# Binding the strand edge of an LRAT domain-containing protein

How can a small protein satisfy exposed backbone, nonpolar side chains and charges of both signs at once? This site on an LRAT domain-containing protein from Theria presents all three, with a strand edge flanked by helices and loops. Every statement about binding here is deduced from computed structures, and nothing has been measured.

Target sequence: MSFSSQVSSSTQTMTGAINTIKFFLSEAFLGQQFEAVDMEANKPEPGDLFLYKLLNPVGHWCGAHVGVYCGHGEIIHFEGKRPSRSGLHQFLGSWEGVVCKQGQRALQRSRQLWRVLRRRGGVDHAGLERRVREAMTMDPPTYHPTRYNCVHFALSLLGLDRSSGLEVVDLDPTMD

Starting minibinder, 64 residues: MEAVVIRKKRPDGTPYWDVYAYDDDAKKESEYRFVAEYNADGTAVYLDPSLEPLILRYMSFFRR

Predicted complex (target, then binder):
């Protein structure tokens, strides 16, 4: 089953995911920096962004979770974990960030893969390997739904952050 | 067979890594099984020797 076929069969949920992606990245930036990858015609390459559907409890598509392919069928990704039940952490809007390196087939079984994006012009593999090592060994950033989430993490692994001249808009401006 | 590596933090703030393994067959998928735990110095607190090649591949970030 092709990635493109999966995406086109979910019109309502596609609209939600498309809006989420446009909110994080401008349409011009997406076209300039990334291209969609047809997994029937291509194999994944280190640096590819794997976008998974986020569904709310009712089953509606409400956003996307992003991981970075790091080779050998492995995805590295970043999630927020609720802190312990006590203290001020639950009122600050920030969560413990958790970095995971996980098999792509297991992720696809538990989360619906929606799209794979590849950076135009390629990815510096040595830089990616260094950033993955750092991400797996150093203290993770604090997770925040709008200020630092899975998308920010994925772009930072590719060397794409605000200081690099690239812009990442918030998921929802009203959440700031 | 695939795995997941999760970076965690001990109460004293030092990092450690837990590794869980699972079958990739949907009809025969078992629950995640704990197969390794690594200290910050790269030593294993526990390592299932039957899955060592898989574990080392997922833990390759400890190598250059």
């Amino acid at each position: 089953m092709s990635f493109s076929s999966q995406v086109s069969s979910s019109t309502q949920t596609m609209t939600g995911a498309i809006n989420t992606i446009k909110f994080f990245l401008s349409e011009a930036f997406l076209g300039q920096q990334f291209e969609a990858v047809d997994m029937e015609a291509n194999k994944p390459e280190p640096g590819d962004l794997f976008l998974y559907k986020l569904l709310n409890p009712v089953g509606h598509w409400c956003g996307a979770h992003v991981g970075v392919y790091c080779g050998h069928g492995e995805i590295i990704h970043f999630e927020g974990k609720r802190p312990s039940r006590s203290g001020l952490h639950q009122f600050l809007g920030s969560w413990e960030g958790v970095v995971c390196k996980q098999g792509q087939r297991a992720l696809q079984r538990s989360r619906q893969l929606w799209r794979v994006l590849r950076r135009r012009g390629g990815v510096d593999h040595a830089g990616l390997e260094r950033r993955v090592r750092e991400a797996m060994t150093m203290d993770p950033p604090t997770y925040h739904p709008t200020r630092y989430n899975c998308v920010h993490f994925a772009l930072s692994l590719l060397g794409l952050d605000r200081s690099s001249g690239l812009e990442v808009v918030d998921l929802d401006p009203t959440m700031d | 067979m695939e795995a997941v590596v999760i970076r965690k933090k001990r109460p004293d703030g030092t990092p450690y890594w837990d590794v869980y393994a699972y079958d990739d067959d949907a009809k025969k998928e078992s629950e995640y099984r704990f197969v390794a735990e690594y200290n910050a110095d790269g030593t294993a607190v526990y390592l299932d020797p039957s899955l060592e090649p898989l574990i080392l591949r997922y833990m390759s970030f400890f190598r250059r």

The binder's first strand pairs with target V99, K101 and G103, while its second strand, loops and helix meet the surrounding surface. Each design is compared with the parent sequence, the best-ranked one up to that point. Mutations are always in the binder, and target residues are identified as such.

## The paired strand and its charged neighbours

Design 1. What follows from V to I at position 4 and R to E at position 7, both in the first strand, with R to L at position 64, the C terminus?

Result: The combination is predicted to be strongly deleterious, and no reliable pose emerges. In the parent sequence, V4 rests against target Q102 and R64 has no steady partner. R7 pairs with the backbone of target V99, hydrogen-bonds to that of target M138 and forms a salt bridge with target D139. Glutamate could repel that aspartate, although its effect is not isolated.

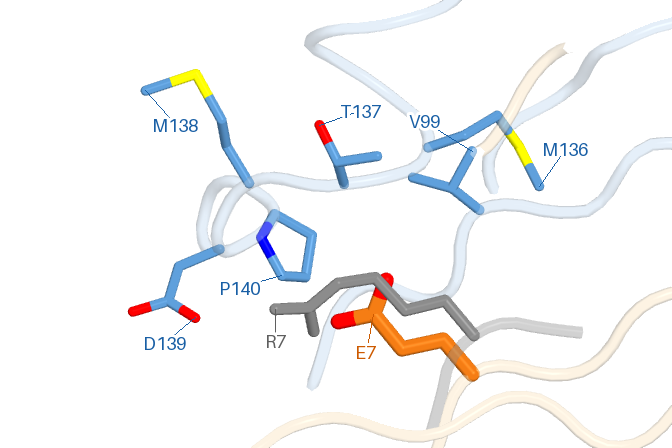
R to E at position 7 is overlaid on the parent pose near target V99, M138 and D139, with the old side chain gray, the new one orange and target residues blue. In every panel, a dashed line is a polar contact in that particular model; the text follows the consensus of the predictions, so the two can differ.

Design 2. How does R to K at position 57, in the helix, compare with the start?

Result: This mutation is predicted to be strongly beneficial and enters the parent sequence. Lysine keeps arginine's salt bridge with target E74 and adds a hydrogen bond to the backbone of target H72. Nearby, binder F61 gains packing against target K101. The compact ammonium group may fit between its two partners better than a broad guanidinium does.

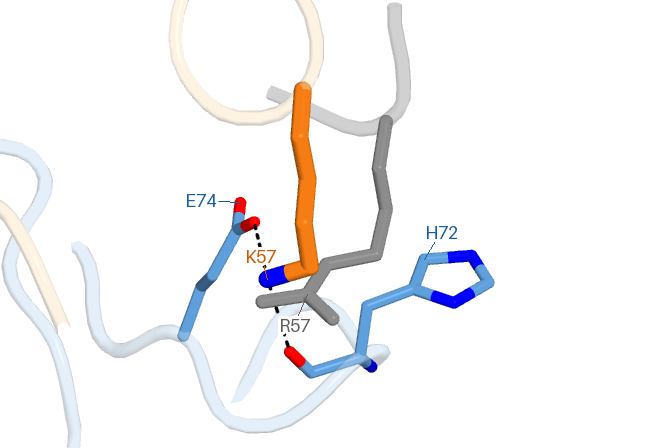
R to K at position 57 appears beside target H72 and E74.

Design 3. What happens with E to L at position 2 and K to S at position 8, in the first strand, plus D to N at position 24, in a loop?

Result: A strongly deleterious effect is predicted, and the binder cannot be placed with confidence. In the parent sequence, E2 and D24 both form salt bridges with target R105, E2 hydrogen-bonds to the backbone of target R105 and A106, and K8 hydrogen-bonds to target Q6. Removing two negative charges beside one arginine is a plausible cost, though the shorter side chain at position 8 may contribute.

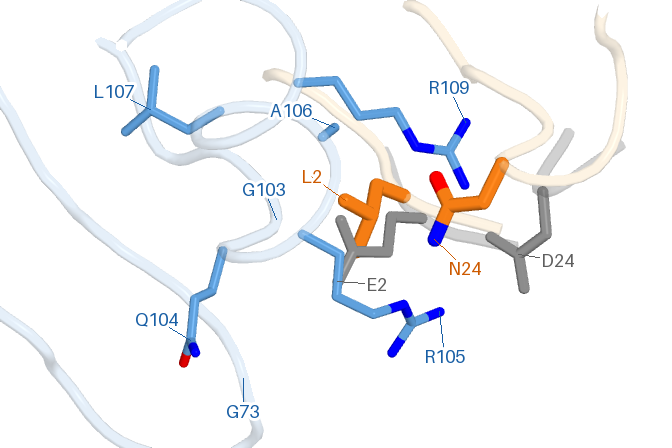
E to L at position 2 and D to N at position 24 are overlaid on the parent pose near target R105, A106 and R109.

Design 4. What is the effect of V to L at position 4, in the first strand, with D to W at loop position 24?

Result: The pair is predicted to be beneficial, and both mutations are carried forward. Where V4 touches target F3 and Q102, the longer L4 touches target C100 and Q102. W24 gives up aspartate's salt bridge to target R105 and its backbone hydrogen bond to target R109, lying against both arginines instead, as aromatic rings often do. The new packing may outweigh losses that also include the salt bridge from E2 to target R105 and the contacts of I6 with target C100 and E29 with target F3. Neither mutation can be credited alone.

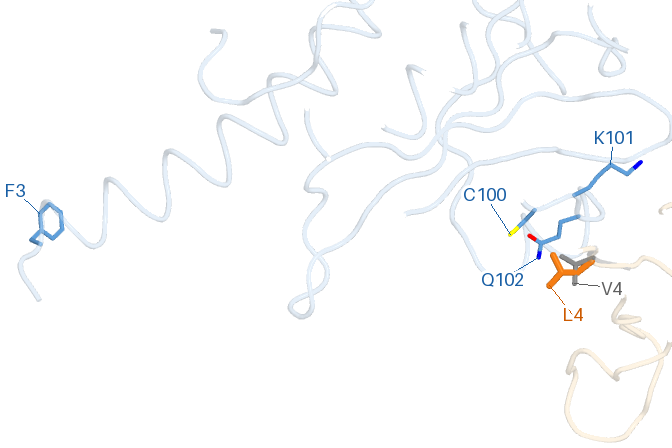
V to L at position 4 is shown with target F3, C100 and Q102.

Design 5. How does the binder respond to E to D at position 2 and V to L at position 5, in the first strand, with Y to I at loop position 32?

Result: These mutations are predicted to be strongly deleterious, leaving no dependable pose. In the parent sequence, E2 reaches the backbone of target R105 and A106, V5 pairs with target K101 while touching target M136, and Y32 hydrogen-bonds to target Q102. Leucine might crowd the strand pairing, and isoleucine lacks tyrosine's hydroxyl, but the causes cannot be separated.

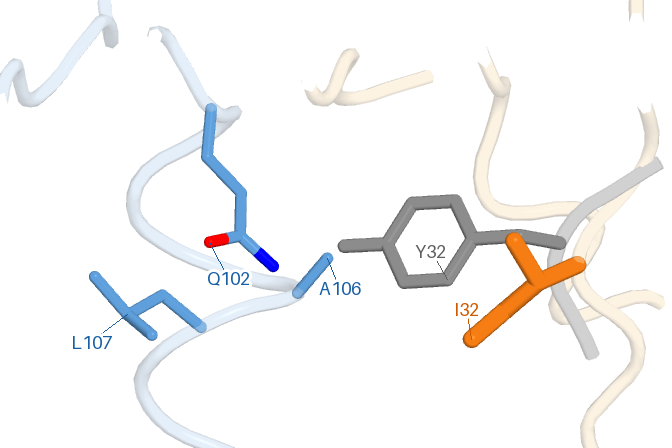
Y to I at position 32 is overlaid on the parent pose near target Q102, A106 and L107.

## The loops and the central packing surface

Design 6. What does K to T at position 27, in a loop, do?

Result: It is predicted to be neutral, so the parent sequence stays. Neither residue holds a steady contact with the target, which probably explains why charge and length matter little here.

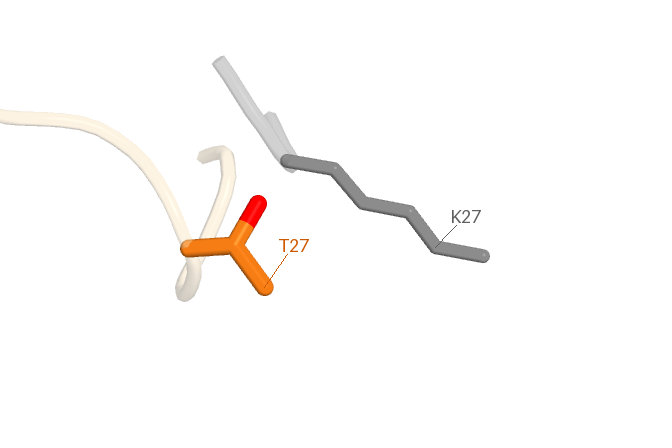
K to T at position 27 is shown with the old binder overlaid on the new pose and no target residue close enough to draw.

Design 7. What comes of V to R at position 5 and R to I at position 7, in the first strand, with Y to I at position 58, in the helix?

Result: The prediction is strongly deleterious, with no trustworthy placement. Arginine brings a long, charged chain to the spot where V5 meets target M136, and I7 cannot form a salt bridge with target D139. Position 58 also loses the ring that lies against target E74, Q102 and G103. Any of these could be responsible.

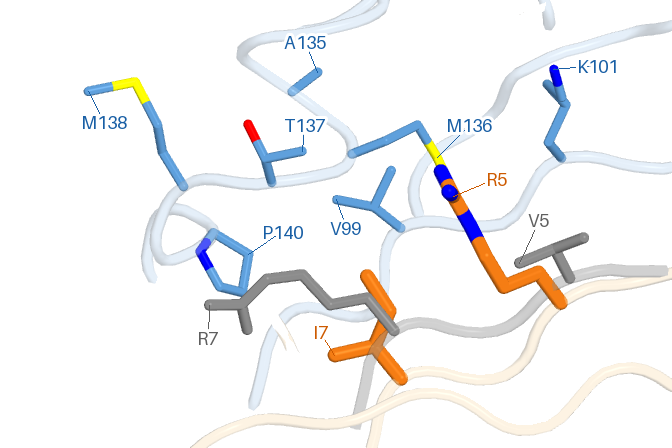
V to R at position 5 and R to I at position 7 are overlaid on the parent pose near target V99, K101 and M136.

Design 8. How does Y to N at loop position 32 fare?

Result: The mutation is predicted to be neutral and is not kept. The hydrogen bond from Y32 to target Q102 disappears, but binder Y22 picks up one to the same residue. I6 gains contact with target C100, and W24 with target A106. These adjustments may offset the loss.

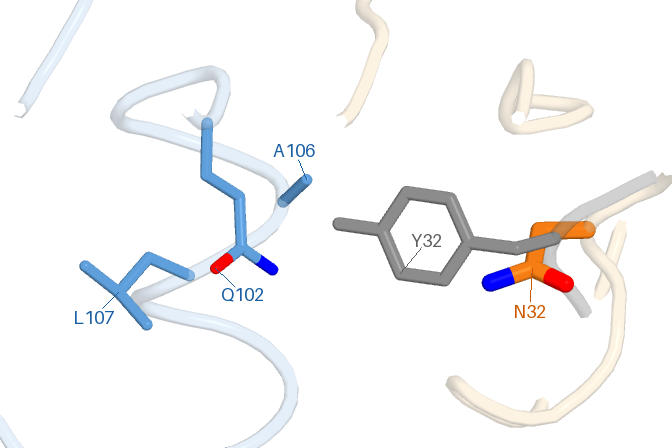
Y to N at position 32 appears with target Q102, A106 and L107.

Design 9. What about F to Y at position 61, in the helix?

Result: This single mutation is predicted to be strongly deleterious. F61 nestles among target K101, R133, M136 and T137, whereas the tyrosine variant has no reliable pose. The only addition is a hydroxyl, which suggests that the tip of the ring lacks either room or a hydrogen-bonding partner for it.

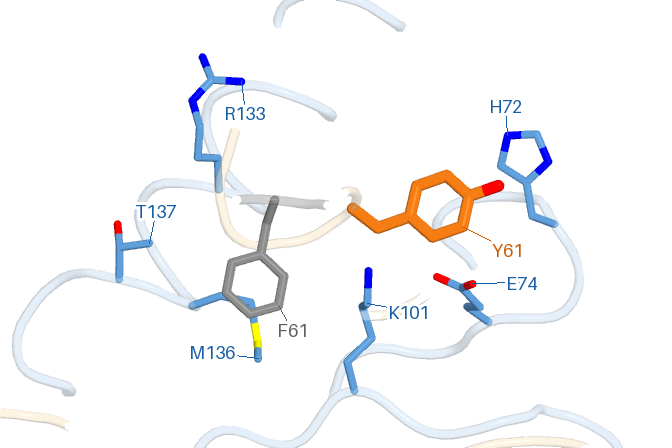
F to Y at position 61 is overlaid on the parent pose among target K101, R133, M136 and T137.

Design 10. What follows from V to Q at strand position 5 together with Y to T at helix position 58?

Result: Together they are predicted to be strongly deleterious, and the binder's placement becomes uncertain. Glutamine puts a polar amide where valine touches target M136, and threonine is probably too small to cover target E74, Q102 and G103 as tyrosine does. As in design 7, both positions change at once, so their shares are unknown.

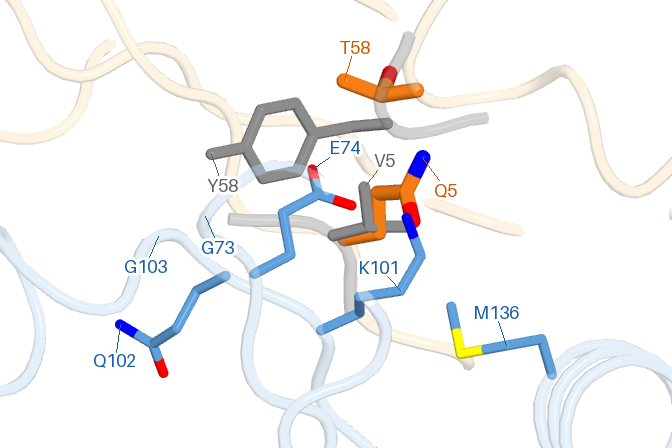
V to Q at position 5 and Y to T at position 58 are shown with target E74, K101, G103 and M136.

## The strands and the arginine-bearing helix

Design 11. What happens with E to Q at position 2, in the first strand, W to Y at position 17, in the second, and Y to R at loop position 32?

Result: The set is predicted to be strongly deleterious. The binder shifts, and none of the new residues finds a steady partner. Gone are the hydrogen bonds from E2 to the backbone of target R105 and A106, from W17 to that of target M136, and from Y32 to target Q102, along with W17's packing against target M136 and T137. Design 8 tolerates losing Y32, which points toward positions 2 and 17, although arginine at 32 could carry its own cost.

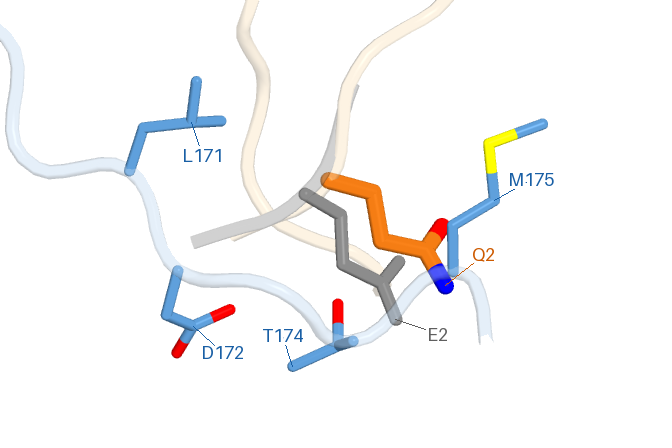
E to Q at position 2 is shown near target L171, D172, T174 and M175, with the old binder overlaid on the new pose.

Design 12. How do E to D at position 2 and A to L at position 3, in the first strand, combine with D to N at loop position 12?

Result: A strongly deleterious outcome is predicted. Yet D2 keeps the hydrogen bonds to the backbone of target R105 and A106, its packing moving from target G103 and R105 to target G103 and A106. L3 still pairs with target G103, and position 12 has no steady contact before or after. The contacts do not explain so large a drop.

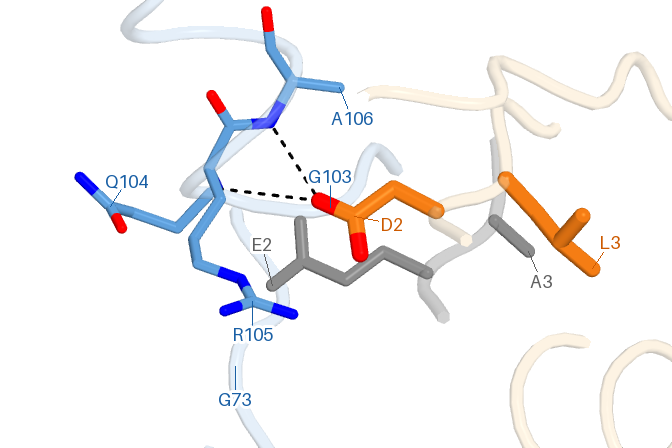
E to D at position 2 and A to L at position 3 appear beside target G103, R105 and A106.

Design 13. What is the effect of E to H at position 2 and A to Y at position 3, in the first strand, with Y to S at helix position 58?

Result: This design is predicted to be strongly deleterious and yields no dependable pose. Histidine lacks the carboxylate that meets the backbone of target R105 and A106, tyrosine adds bulk where A3 pairs with target G103, and serine removes the ring covering that same glycine. The damage may be cumulative.

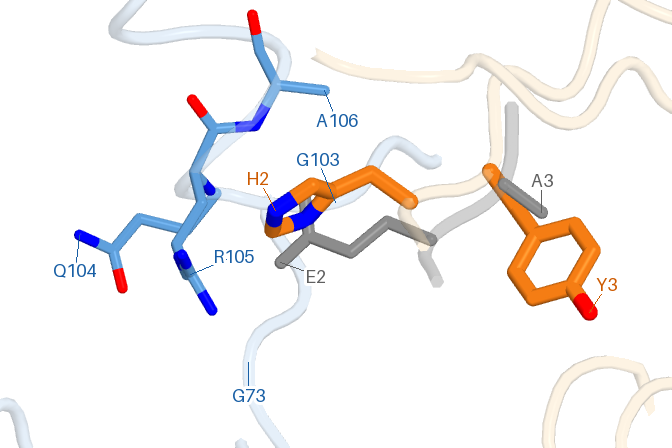
E to H at position 2 and A to Y at position 3 are overlaid on the parent pose near target G103, R105 and A106.

Design 14. What comes of Y to I at position 22, in the second strand, with W to D at position 24 and K to T at position 27, in the following loop?

Result: The combination is predicted to be beneficial, and all three mutations join the parent sequence. I22 keeps tyrosine's contact with target A106 but not with target R109. The packing of W24 against target R105 and R109 gives way to hydrogen bonds from the backbones of binder D23, D24 and A26 to target R109. T27 only grazes target R109 and S110, and E2 gains a hydrogen bond to the backbone of target Q104. Smaller side chains may let the loop close around the arginine, though no single mutation is shown to be responsible.

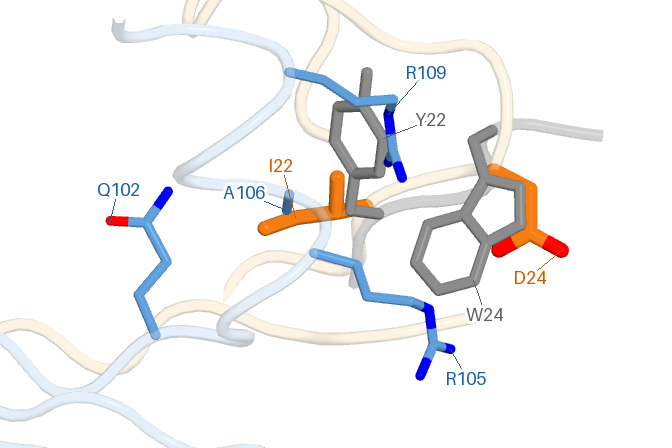
Y to I at position 22 and W to D at position 24 are shown with target R105, A106 and R109.

## The binder's helix and the adjoining strand

Design 15. How does T to S at position 14, in the second strand, fare alongside K to R at position 57 and F to L at position 62, in the helix?

Result: The net effect is predicted to be neutral, and the parent sequence is unchanged. R57 keeps the salt bridge with target E74 but loses the hydrogen bond to target H72. Position 14 still has no steady contact, while L62, unlike F62, brushes target T137. Reversing design 2 costs surprisingly little, so lysine's advantage may depend on context or be offset by the other mutations.

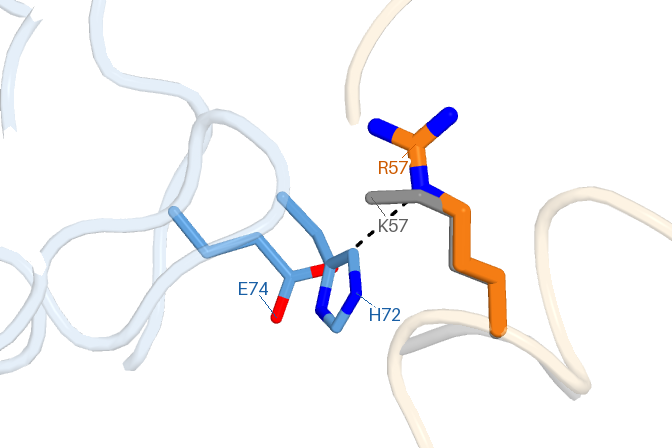
K to R at position 57 appears beside target H72 and E74.

Design 16. What follows from E to Y at position 2, A to N at position 3 and K to H at position 9, all in the first strand?

Result: They are predicted to be strongly deleterious, with no reliable placement. In the parent sequence, E2 hydrogen-bonds to the backbone of target Q104, R105 and A106 and forms a salt bridge with target R105, a network that tyrosine is unlikely to reproduce. Asparagine might also disturb the pairing of position 3 with target G103. K9 only skims target D139 and seems a less likely cause.

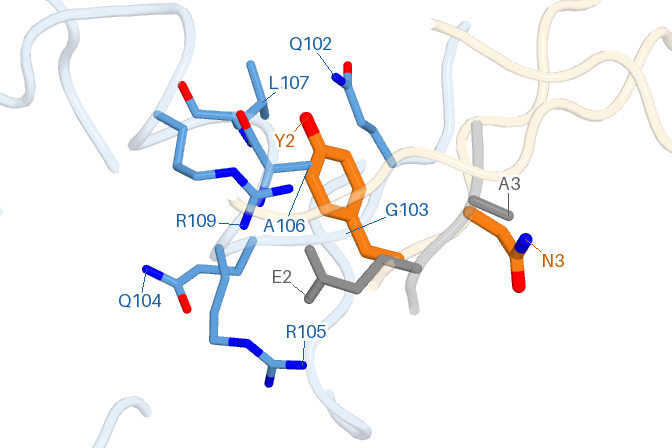
E to Y at position 2 and A to N at position 3 are overlaid on the parent pose near target G103, Q104, R105 and A106.

Design 17. What happens with A to Q at loop position 26 and F to D at helix position 61?

Result: The pair is predicted to be deleterious. Q26 preserves the backbone hydrogen bond to target R109. D61 forms a salt bridge with target K101 and still touches target R133 and M136, but no longer target T137. Elsewhere, E2 loses its bond to target Q104 and I22 leaves target A106, while R7 gains packing with target D139 and T27 with target R109. The new charge pair may only partly repay the loss of the ring.

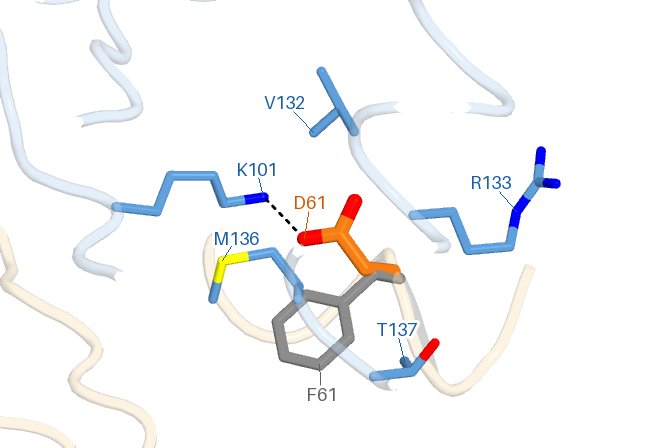
F to D at position 61 is shown among target K101, R133, M136 and T137.

Design 18. How does the helix respond to Y to W at position 58 and S to Q at position 60?

Result: A deleterious effect is predicted. W58 loses tyrosine's packing against target E74, Q102 and G103 and its backbone hydrogen bond to target K101, and Q60 loses serine's light contact with that lysine. Hydrogen bonds from E2 to target Q104 and R105 and from K57 to target H72 also go, although R7 gains contact with target T137 and P140, and Y32 with target S110. The larger indole may not fit, but position 60 could share the blame.

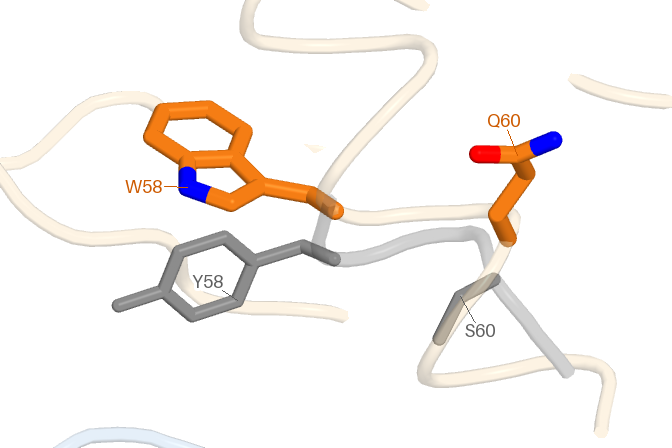
Y to W at position 58 and S to Q at position 60 are shown with the old binder overlaid on the new pose and no target residue close enough to draw.

## The whole interface

Design 14 ranks best overall. It differs from the start by V to L at position 4, Y to I at position 22, K to T at position 27 and R to K at position 57. Together these are predicted to be strongly beneficial, and the interface is modelled with confidence.

Final sequence: MEALVIRKKRPDGTPYWDVYAIDDDATKESEYRFVAEYNADGTAVYLDPSLEPLILKYMSFFRR

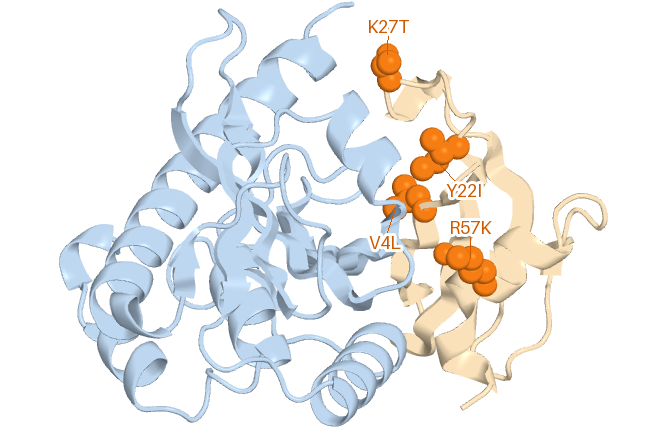
The final complex is shown with the target pale blue, the binder pale orange and side chains that differ from the start as orange spheres.

The predictions favor a strand that pairs with target G103, K101 and V99 through binder A3, V5 and R7. They favor glutamate at position 2, facing the backbone of target Q104 to A106, an aliphatic residue at position 4, and positive charges at positions 7 and 57, opposite target D139 and E74. V5, W17 and F61 gather around target M136, Y58 covers target G103, and the loop backbone from D23 to A26 holds target R109. Much of this rests on combined mutations, so the individual preferences are inferences.

Positions 27 and 32 tolerate the single mutations tried. The predictions argue most directly against a hydroxyl on the ring at position 61. With less certainty, they disfavor replacing E2 or W17, enlarging A3 or V5, removing the positive charge of R7, and making Y58 either smaller or larger.